The target is a bacterial DUF2218 domain-containing protein.

Target sequence: MMKSTTQIETVEGKRIAKRLLNHWKHKFEVEETEIYSKILMPTATVTLTAQQQHLEVIIENQQDDVERLEQVVIDHLNRMAQQEFAANWTHQE

Starting nanobody, numbered sequentially along the chain: QVQLQESGGGLVQPGSSLRLSCAASGFTIRDYLMAWVRQAPGKGPEWVSSINIEISFTWYATSVKGRFSISRDNPSKTLYLQMNSLRPEDSAVYYCARMLFKFRNLNIQYRGQGTQVTVSS

The two are predicted to dock like this:
């Protein structure tokens, strides 16, 4: 089981997270609170938490395809923001 | 009208392979999370594998990972489950399913009549 974390530099984290959640809510179960947006996938969860100057992205993945899911998430965030983000992932078991 | 039809089941020996097929009609499968679910006699349904075609991503239950592979055939819009190294505990009726996006439990919106897989000596 792998936990991946990255901090995306943006002041628009809440808007970007909302757009991603709306894009995926027709395919995956989602949970939205004042603090975070969470997307539930069959063996993974993606949690987006907007901060003042960052969007925190946490992926908890039970499969060994961690890097591919990370890329999928970043590609979609880029589309939602119409911007290319740099993502440096930190991994923890 | 949404329809799912499974085929390809049979009686095989342990260690054998089978490929199940699911013909889907009445909807665009790219728009949904699709799954294979199995049910053995006296047990509840067990999720086996899912695919989201839009992001080209697949998921597997730990009991089948490394042995089973979910895929699709673009020209025919057919879903497949390739099952290798079959074991007696894989014996079940296998269903192709369109998943309902709700709750944390297995949420099947539509499924077919199923195809029987029996793995026995």
């Amino acid at each position: 089981m792998m936990k991946s974390t990255t901090q995306i530099e943006t002041v628009e984290g809440k808007r970007i997270a909302k757009r991603l959640l709306n894009h995926w809510k027709h395919k995956f179960e989602v949970e939205e609170t004042e603090i975070y947006s969470k997307i539930l996938m069959p063996t993974a969860t993606v949690t987006l938490t907007a901060q003042q100057q960052h969007l925190e992205v946490i992926i908890e993945n039970q499969q060994d395809d961690v890097e591919r899911l990370e890329q999928v998430v970043i590609d979609h965030l880029n589309r939602m923001a119409q911007q290319e983000f740099a993502a440096n992932w930190t991994h923890q078991e | 009208q949404v329809q799912l039809q499974e085929s390809g089941g049979g009686l095989v020996q342990p260690g054998s392979s089978l490929r199940l097929s699911c013909a889907a009609s009445g909807f665009t499968i790219r728009d949904y999370l699709m799954a294979w679910v199995r049910q053995a006699p006296g047990k509840g349904p067990e999720w086996v594998s899912s695919i989201n075609i839009e992001i080209s991503f697949t998921w597997y239950a730990t009991s089948v990972k490394g042995r089973f592979s979910i895929s699709r055939d673009n020209p025919s819009k057919t879903l497949y489950l390739q099952m290798n190294s079959l074991r007696p505990e894989d014996s079940a009726v296998y269903y192709c399913a369109r998943m309902l996006f709700k709750f944390r439990n297995l949420n099947i919106q539509y499924r077919g009549q199923g195809t029987q897989v029996t793995v026995s000596s």

Every structure and every effect on binding described here comes from computation, not from experiment.

The first mutant is F101Y, in the binder's CDR3, where the phenylalanine rests against target K25. It scores below the starting design, which remains the current lead. The mutant cannot be placed on the target with confidence, so there are no contacts to explain the cost of the added hydroxyl.

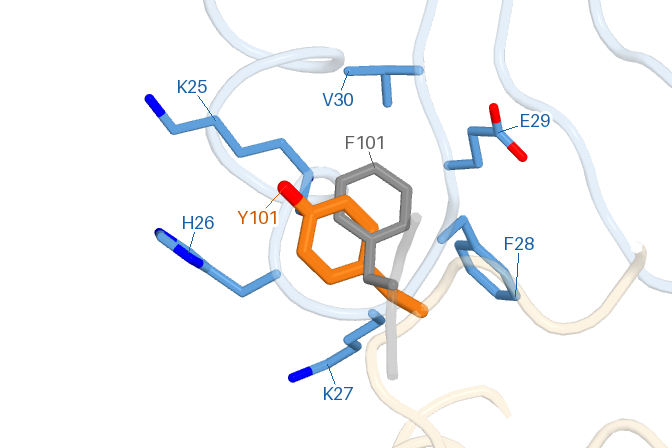
F101Y beside target residues K25 to V30, with the old side chain in gray, the new one in orange and the target's residues in blue. Throughout, dashed lines are the polar contacts of just the one model drawn; a bond that most other predictions lack is treated as absent in the text.

I55T+W59S puts two small polar residues into CDR2. Binder I55 lies against the target's helical residues V72 and H76, while W59 covers target F28, M41, P42, T43 and Q63. Predicted affinity decreases, and no reliable binding mode emerges. Lost hydrophobic surface is a likely cause, though the two mutations cannot be judged separately.

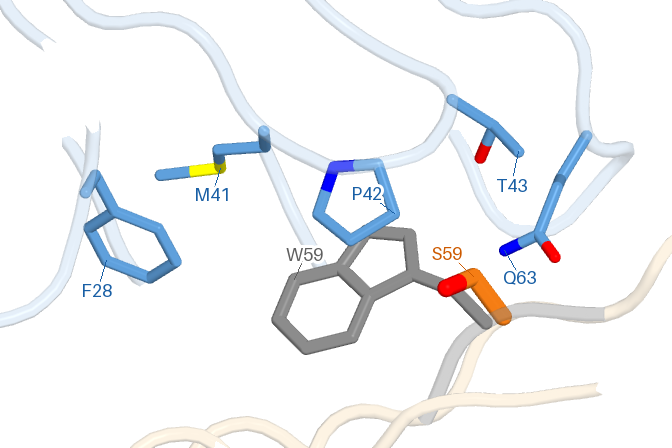
W59S with target F28, M41, P42, T43 and Q63, the mutant overlaid on the earlier design's pose.

W59R changes that tryptophan alone, offering a flexible, positive side chain to the patch around target F28 and P42. The mutation is predicted to be deleterious. Its contacts are uncertain, but arginine is probably a poor substitute for a broad ring on this largely nonpolar surface.

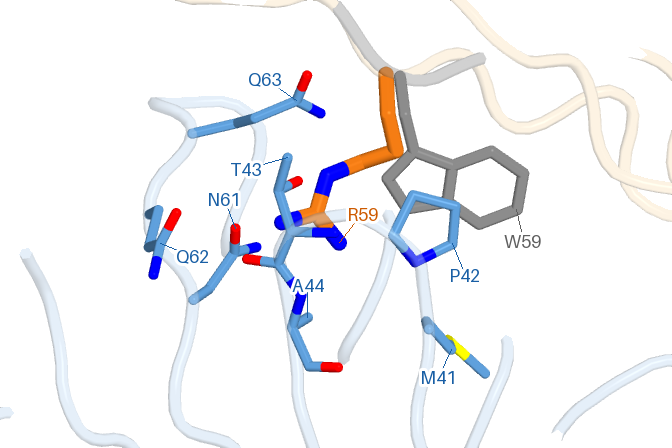
W59R superimposed on the earlier design's pose, with target M41 to A44 and N61 to Q63.

L100I+F101V places two β-branched residues in CDR3, where L100 has no consistent partner and F101 touches target K25. The pair outperforms the starting design in silico and becomes the current lead. I100 still has no stable contact and V101 only grazes target E29, but CDR2 gains: N52 meets target K27, E54 hydrogen-bonds to target H76, and I55 reaches target F28. The benefit may come from the nanobody seating differently, and cannot be assigned to either mutation alone.

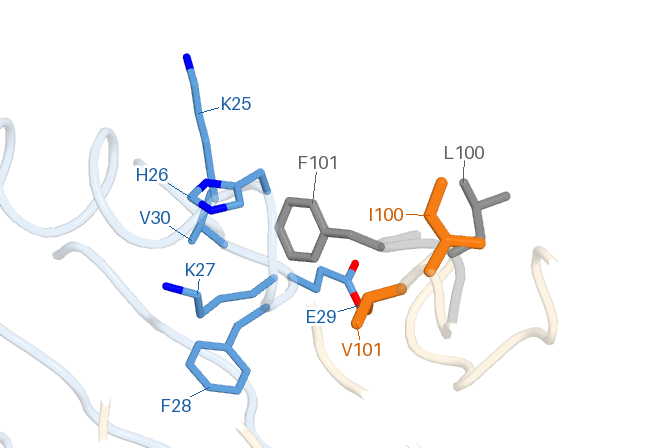
L100I+F101V alongside target residues K25 to V30.

N105S shortens a CDR3 residue that has no lasting contact with the target. It is expected to reduce affinity and is not kept. The modelled complex is unreliable, and the contacts offer no explanation.

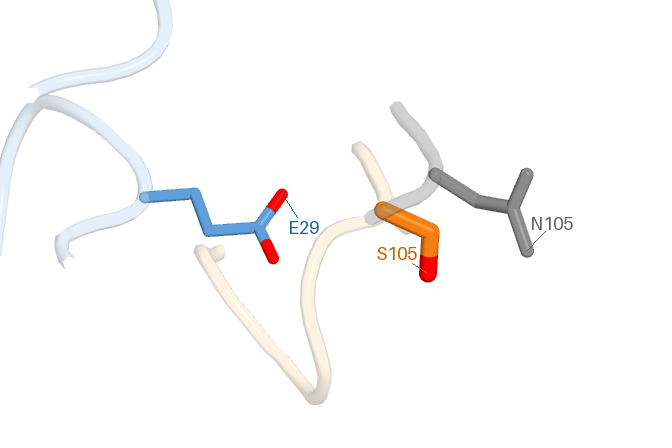
N105S shown with target E29.

V101D introduces a carboxylate where the binder's valine brushes target E29. This mutant scores far below the current lead. No dependable structure results, but repulsion from E29 and the cost of stripping water from a charged group are both plausible reasons.

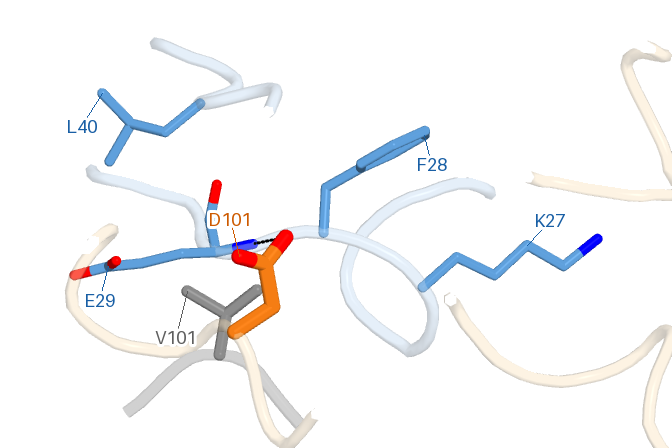
V101D with target K27, F28, E29 and L40.

V101W replaces the same valine, at the edge of target E29, with a large aromatic residue. Predicted affinity increases sharply, making this the current lead. W101 forms backbone-to-backbone hydrogen bonds with target K27 and E29, nestles against F28, L40, M41 and P42, and hydrogen-bonds to the M41 backbone. Elsewhere on the binder, Y32 gains contact with target H26, L33 moves from target P42 to F28, and N52 hydrogen-bonds to target K27. The indole probably fills a hydrophobic site that valine cannot span, helping to hold the CDR3 backbone against the target loop.

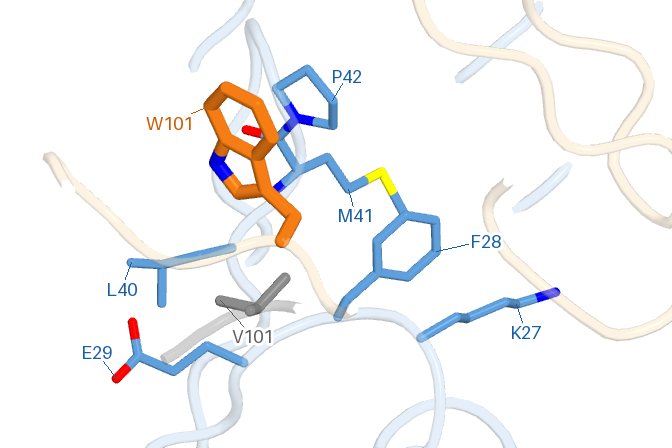
V101W with target K27 to E29 and L40 to P42.

W101F+F103V shrinks two CDR3 side chains. W101 occupies the site just described, and F103 leans on target L40 while making a backbone hydrogen bond to target E29. The double mutant underperforms the current lead in silico. V103 keeps both interactions and F101 keeps the backbone pairing, but the smaller ring loses target F28 and the hydrogen bond to target M41. That points to position 101, although a contribution from F103V cannot be excluded.

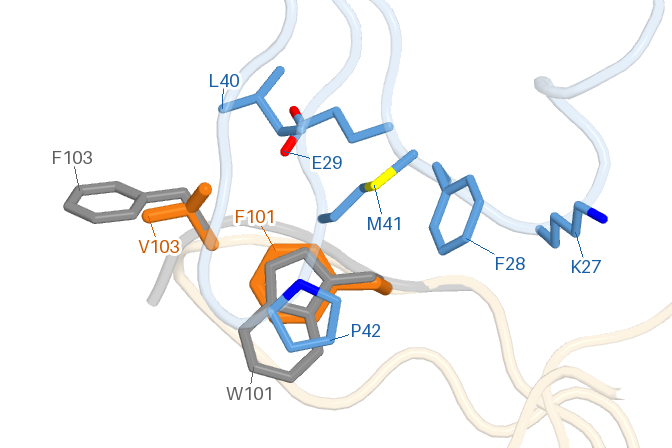
W101F+F103V among target K27, F28, E29, L40, M41 and P42.

T58N+W59E alters CDR2, where T58 lightly contacts target Q63 and W59 sits on target F28, P42 and T43. The combination is predicted to be strongly deleterious, and its position on the target is unresolved. Replacing a ring with a charge on a nonpolar patch is the likelier cause, in line with the other mutants that remove W59, but T58N is not tested alone.

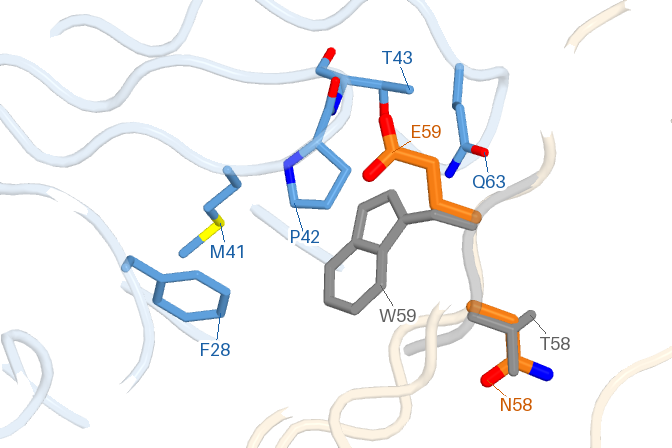
T58N+W59E laid over the earlier design's pose, with target F28, M41, P42, T43 and Q63.

W101G removes the binder side chain that bridges target F28 and L40 to P42. Predicted affinity decreases. Glycine only skims the site and no longer makes the backbone pairing. Binder L33 slips from target F28 back to P42, and N52 and E54 lose hydrogen bonds to target K27 and W24, respectively. The tryptophan therefore seems to support contacts in the other loops as well as making its own.

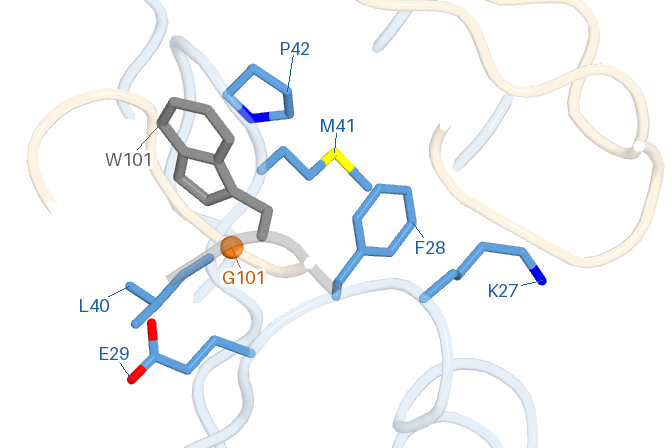
W101G with target K27 to E29 and L40 to P42.

F57L exchanges an aromatic side chain for an aliphatic one in CDR2, where F57 lies along target D65, R68 and L69. The mutation is expected to enhance affinity and is carried forward. L57 retains only the contact with target R68, so the contacts do not explain the gain. A smaller residue may simply fit more easily beside this helix.

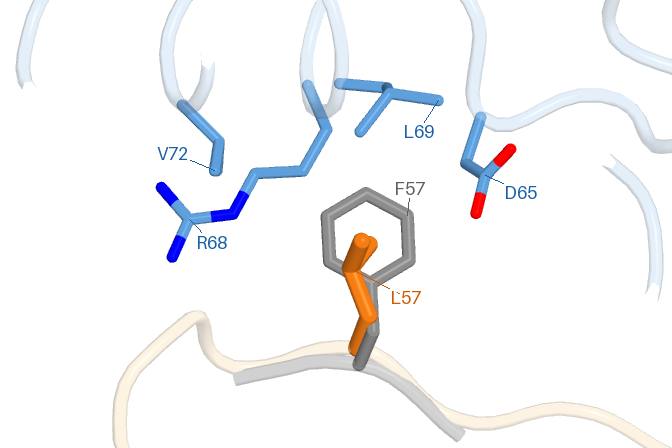
F57L next to target D65, R68, L69 and V72.

N52D+L57I changes binder N52, which touches and hydrogen-bonds to target K27, together with L57, which rests on target R68. The mutant scores above the current lead and replaces it. D52 forms a salt bridge with target K27, and I57 reaches target L69 as well as R68. Binder L33 also picks up target K27, while I55 lets go of target W24 and F28. Charge pairing and a closer fit against the helix are both reasonable explanations, and their shares are unknown.

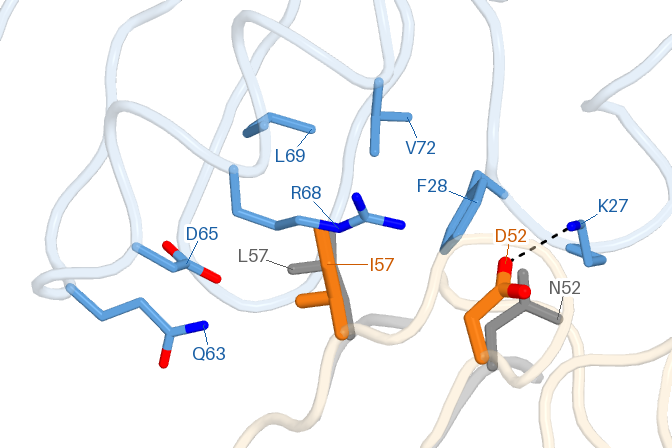
N52D+L57I with target K27, F28, Q63, D65, R68, L69 and V72.

L33A+W101M spans two loops. In CDR1, L33 lies against target K27 and F28, and in CDR3, W101 contacts target F28 and L40 to P42. Predicted affinity decreases steeply. A33 hardly reaches target K27, and M101 preserves the backbone pairing and the contacts with target F28 and P42 but gives up L40 and M41. Binder F103 also loses its backbone hydrogen bond to target E29. Thinning two side chains around the same target loop probably costs more than new CDR2 contacts with target W24 and F28 return.

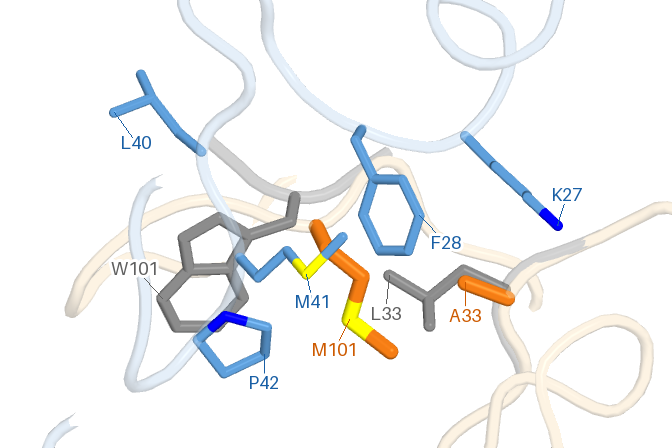
L33A+W101M with target K27, F28, L40, M41 and P42.

D52F+S56E replaces the aspartate paired with target K27 and adds an acid at S56, which has only marginal contact with target R68. The pair is expected to reduce affinity greatly. F52 lies against target K27 and F28 but cannot form a salt bridge, and E56 engages target R68 no better than serine does. Binder E54 loses its own salt bridge to K27, while D31 and Y32 disengage from target H26. Disruption of the polar network around that lysine is the likely cause, though neither mutation is isolated.

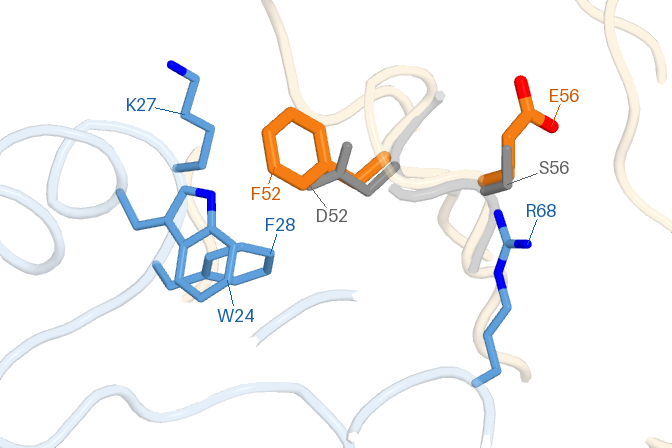
D52F+S56E with target W24, K27, F28 and R68.

S56D+T58S changes binder S56, on the fringe of target R68, and T58, which makes a backbone hydrogen bond to target Q63. The result is predicted to be neutral, and the current lead stays. D56 forms no salt bridge with the arginine, and S58 keeps the backbone bond. Neither side chain appears to contribute much here, so an opposite charge nearby is not enough to ensure a gain.

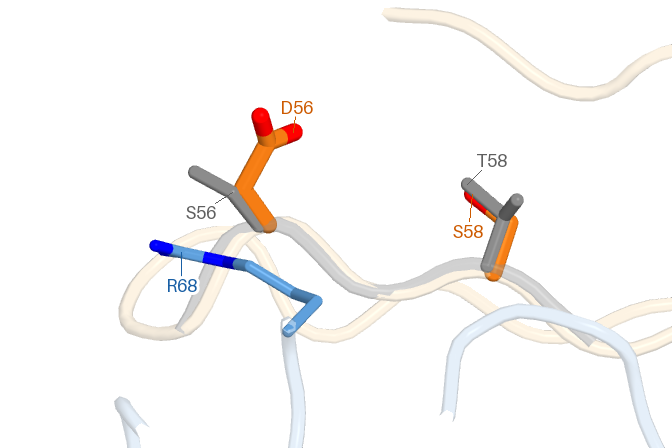
S56D+T58S shown with target R68.

I100S+W101N makes two CDR3 residues small and polar. In the current lead, I100 lies across target H26, K27 and F28, next to W101 in its site between target F28 and L40 to P42. The mutant underperforms in silico. S100 has just a glancing contact with target K27. N101 touches target K27 and F28, hydrogen-bonds to the K25 backbone and keeps the backbone bond with E29, but no longer reaches L40 to P42. Other contacts rearrange, with losses including binder Y32 on target H26 and the salt bridge from E54 to target R79. The new interactions apparently do not make up for the missing hydrophobic bulk.

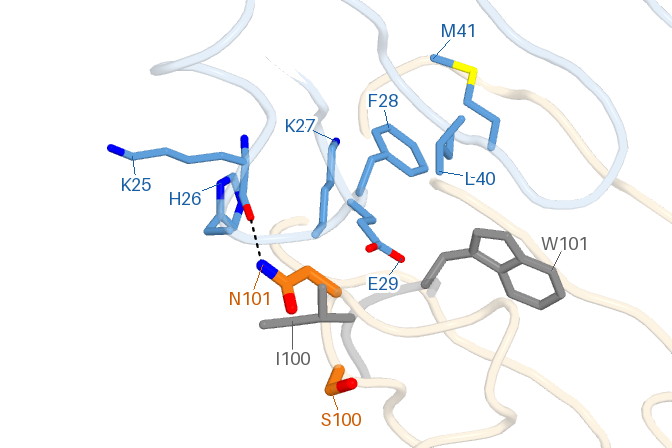
I100S+W101N with target K25 to E29, L40 and M41.

The best design of the series is N52D+F57I+L100I+F101W relative to the starting nanobody. It scores far above the start, and its interface is predicted with confidence.

Its sequence: QVQLQESGGGLVQPGSSLRLSCAASGFTIRDYLMAWVRQAPGKGPEWVSSIDIEISITWYATSVKGRFSISRDNPSKTLYLQMNSLRPEDSAVYYCARMIWKFRNLNIQYRGQGTQVTVSS

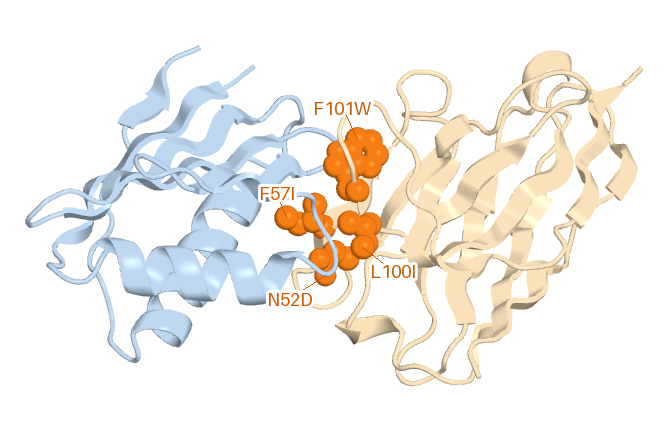
The whole final complex, with the target in pale blue, the binder in pale orange and the side chains that differ from the start as orange spheres.

The predictions favor a binder that grips the target's H26 to E29 loop and covers the hydrophobic surface formed by F28, L40, M41 and P42. Two binder tryptophans are central. W101 has the clearest support from single mutations, combining broad packing with backbone pairing to the loop, and every mutant lacking W59 scores below its parent. Hydrophobic residues at binder positions 33, 100 and 103 complete this packing, although they are changed only in pairs of mutations.

Around that core, the models favor acids at binder positions 52 and 54, both paired with target K27, with E54 also reaching target H23, H76 and R79. Aliphatic residues at binder positions 55 and 57 suit the target helix bearing R68, L69 and V72, while positions 56 and 58 tolerate the modest changes S56D+T58S. The predictions argue against charged or small residues at binder position 59, smaller replacements for W101, an acid at 101 in particular, and probably a bulky nonpolar residue in place of D52.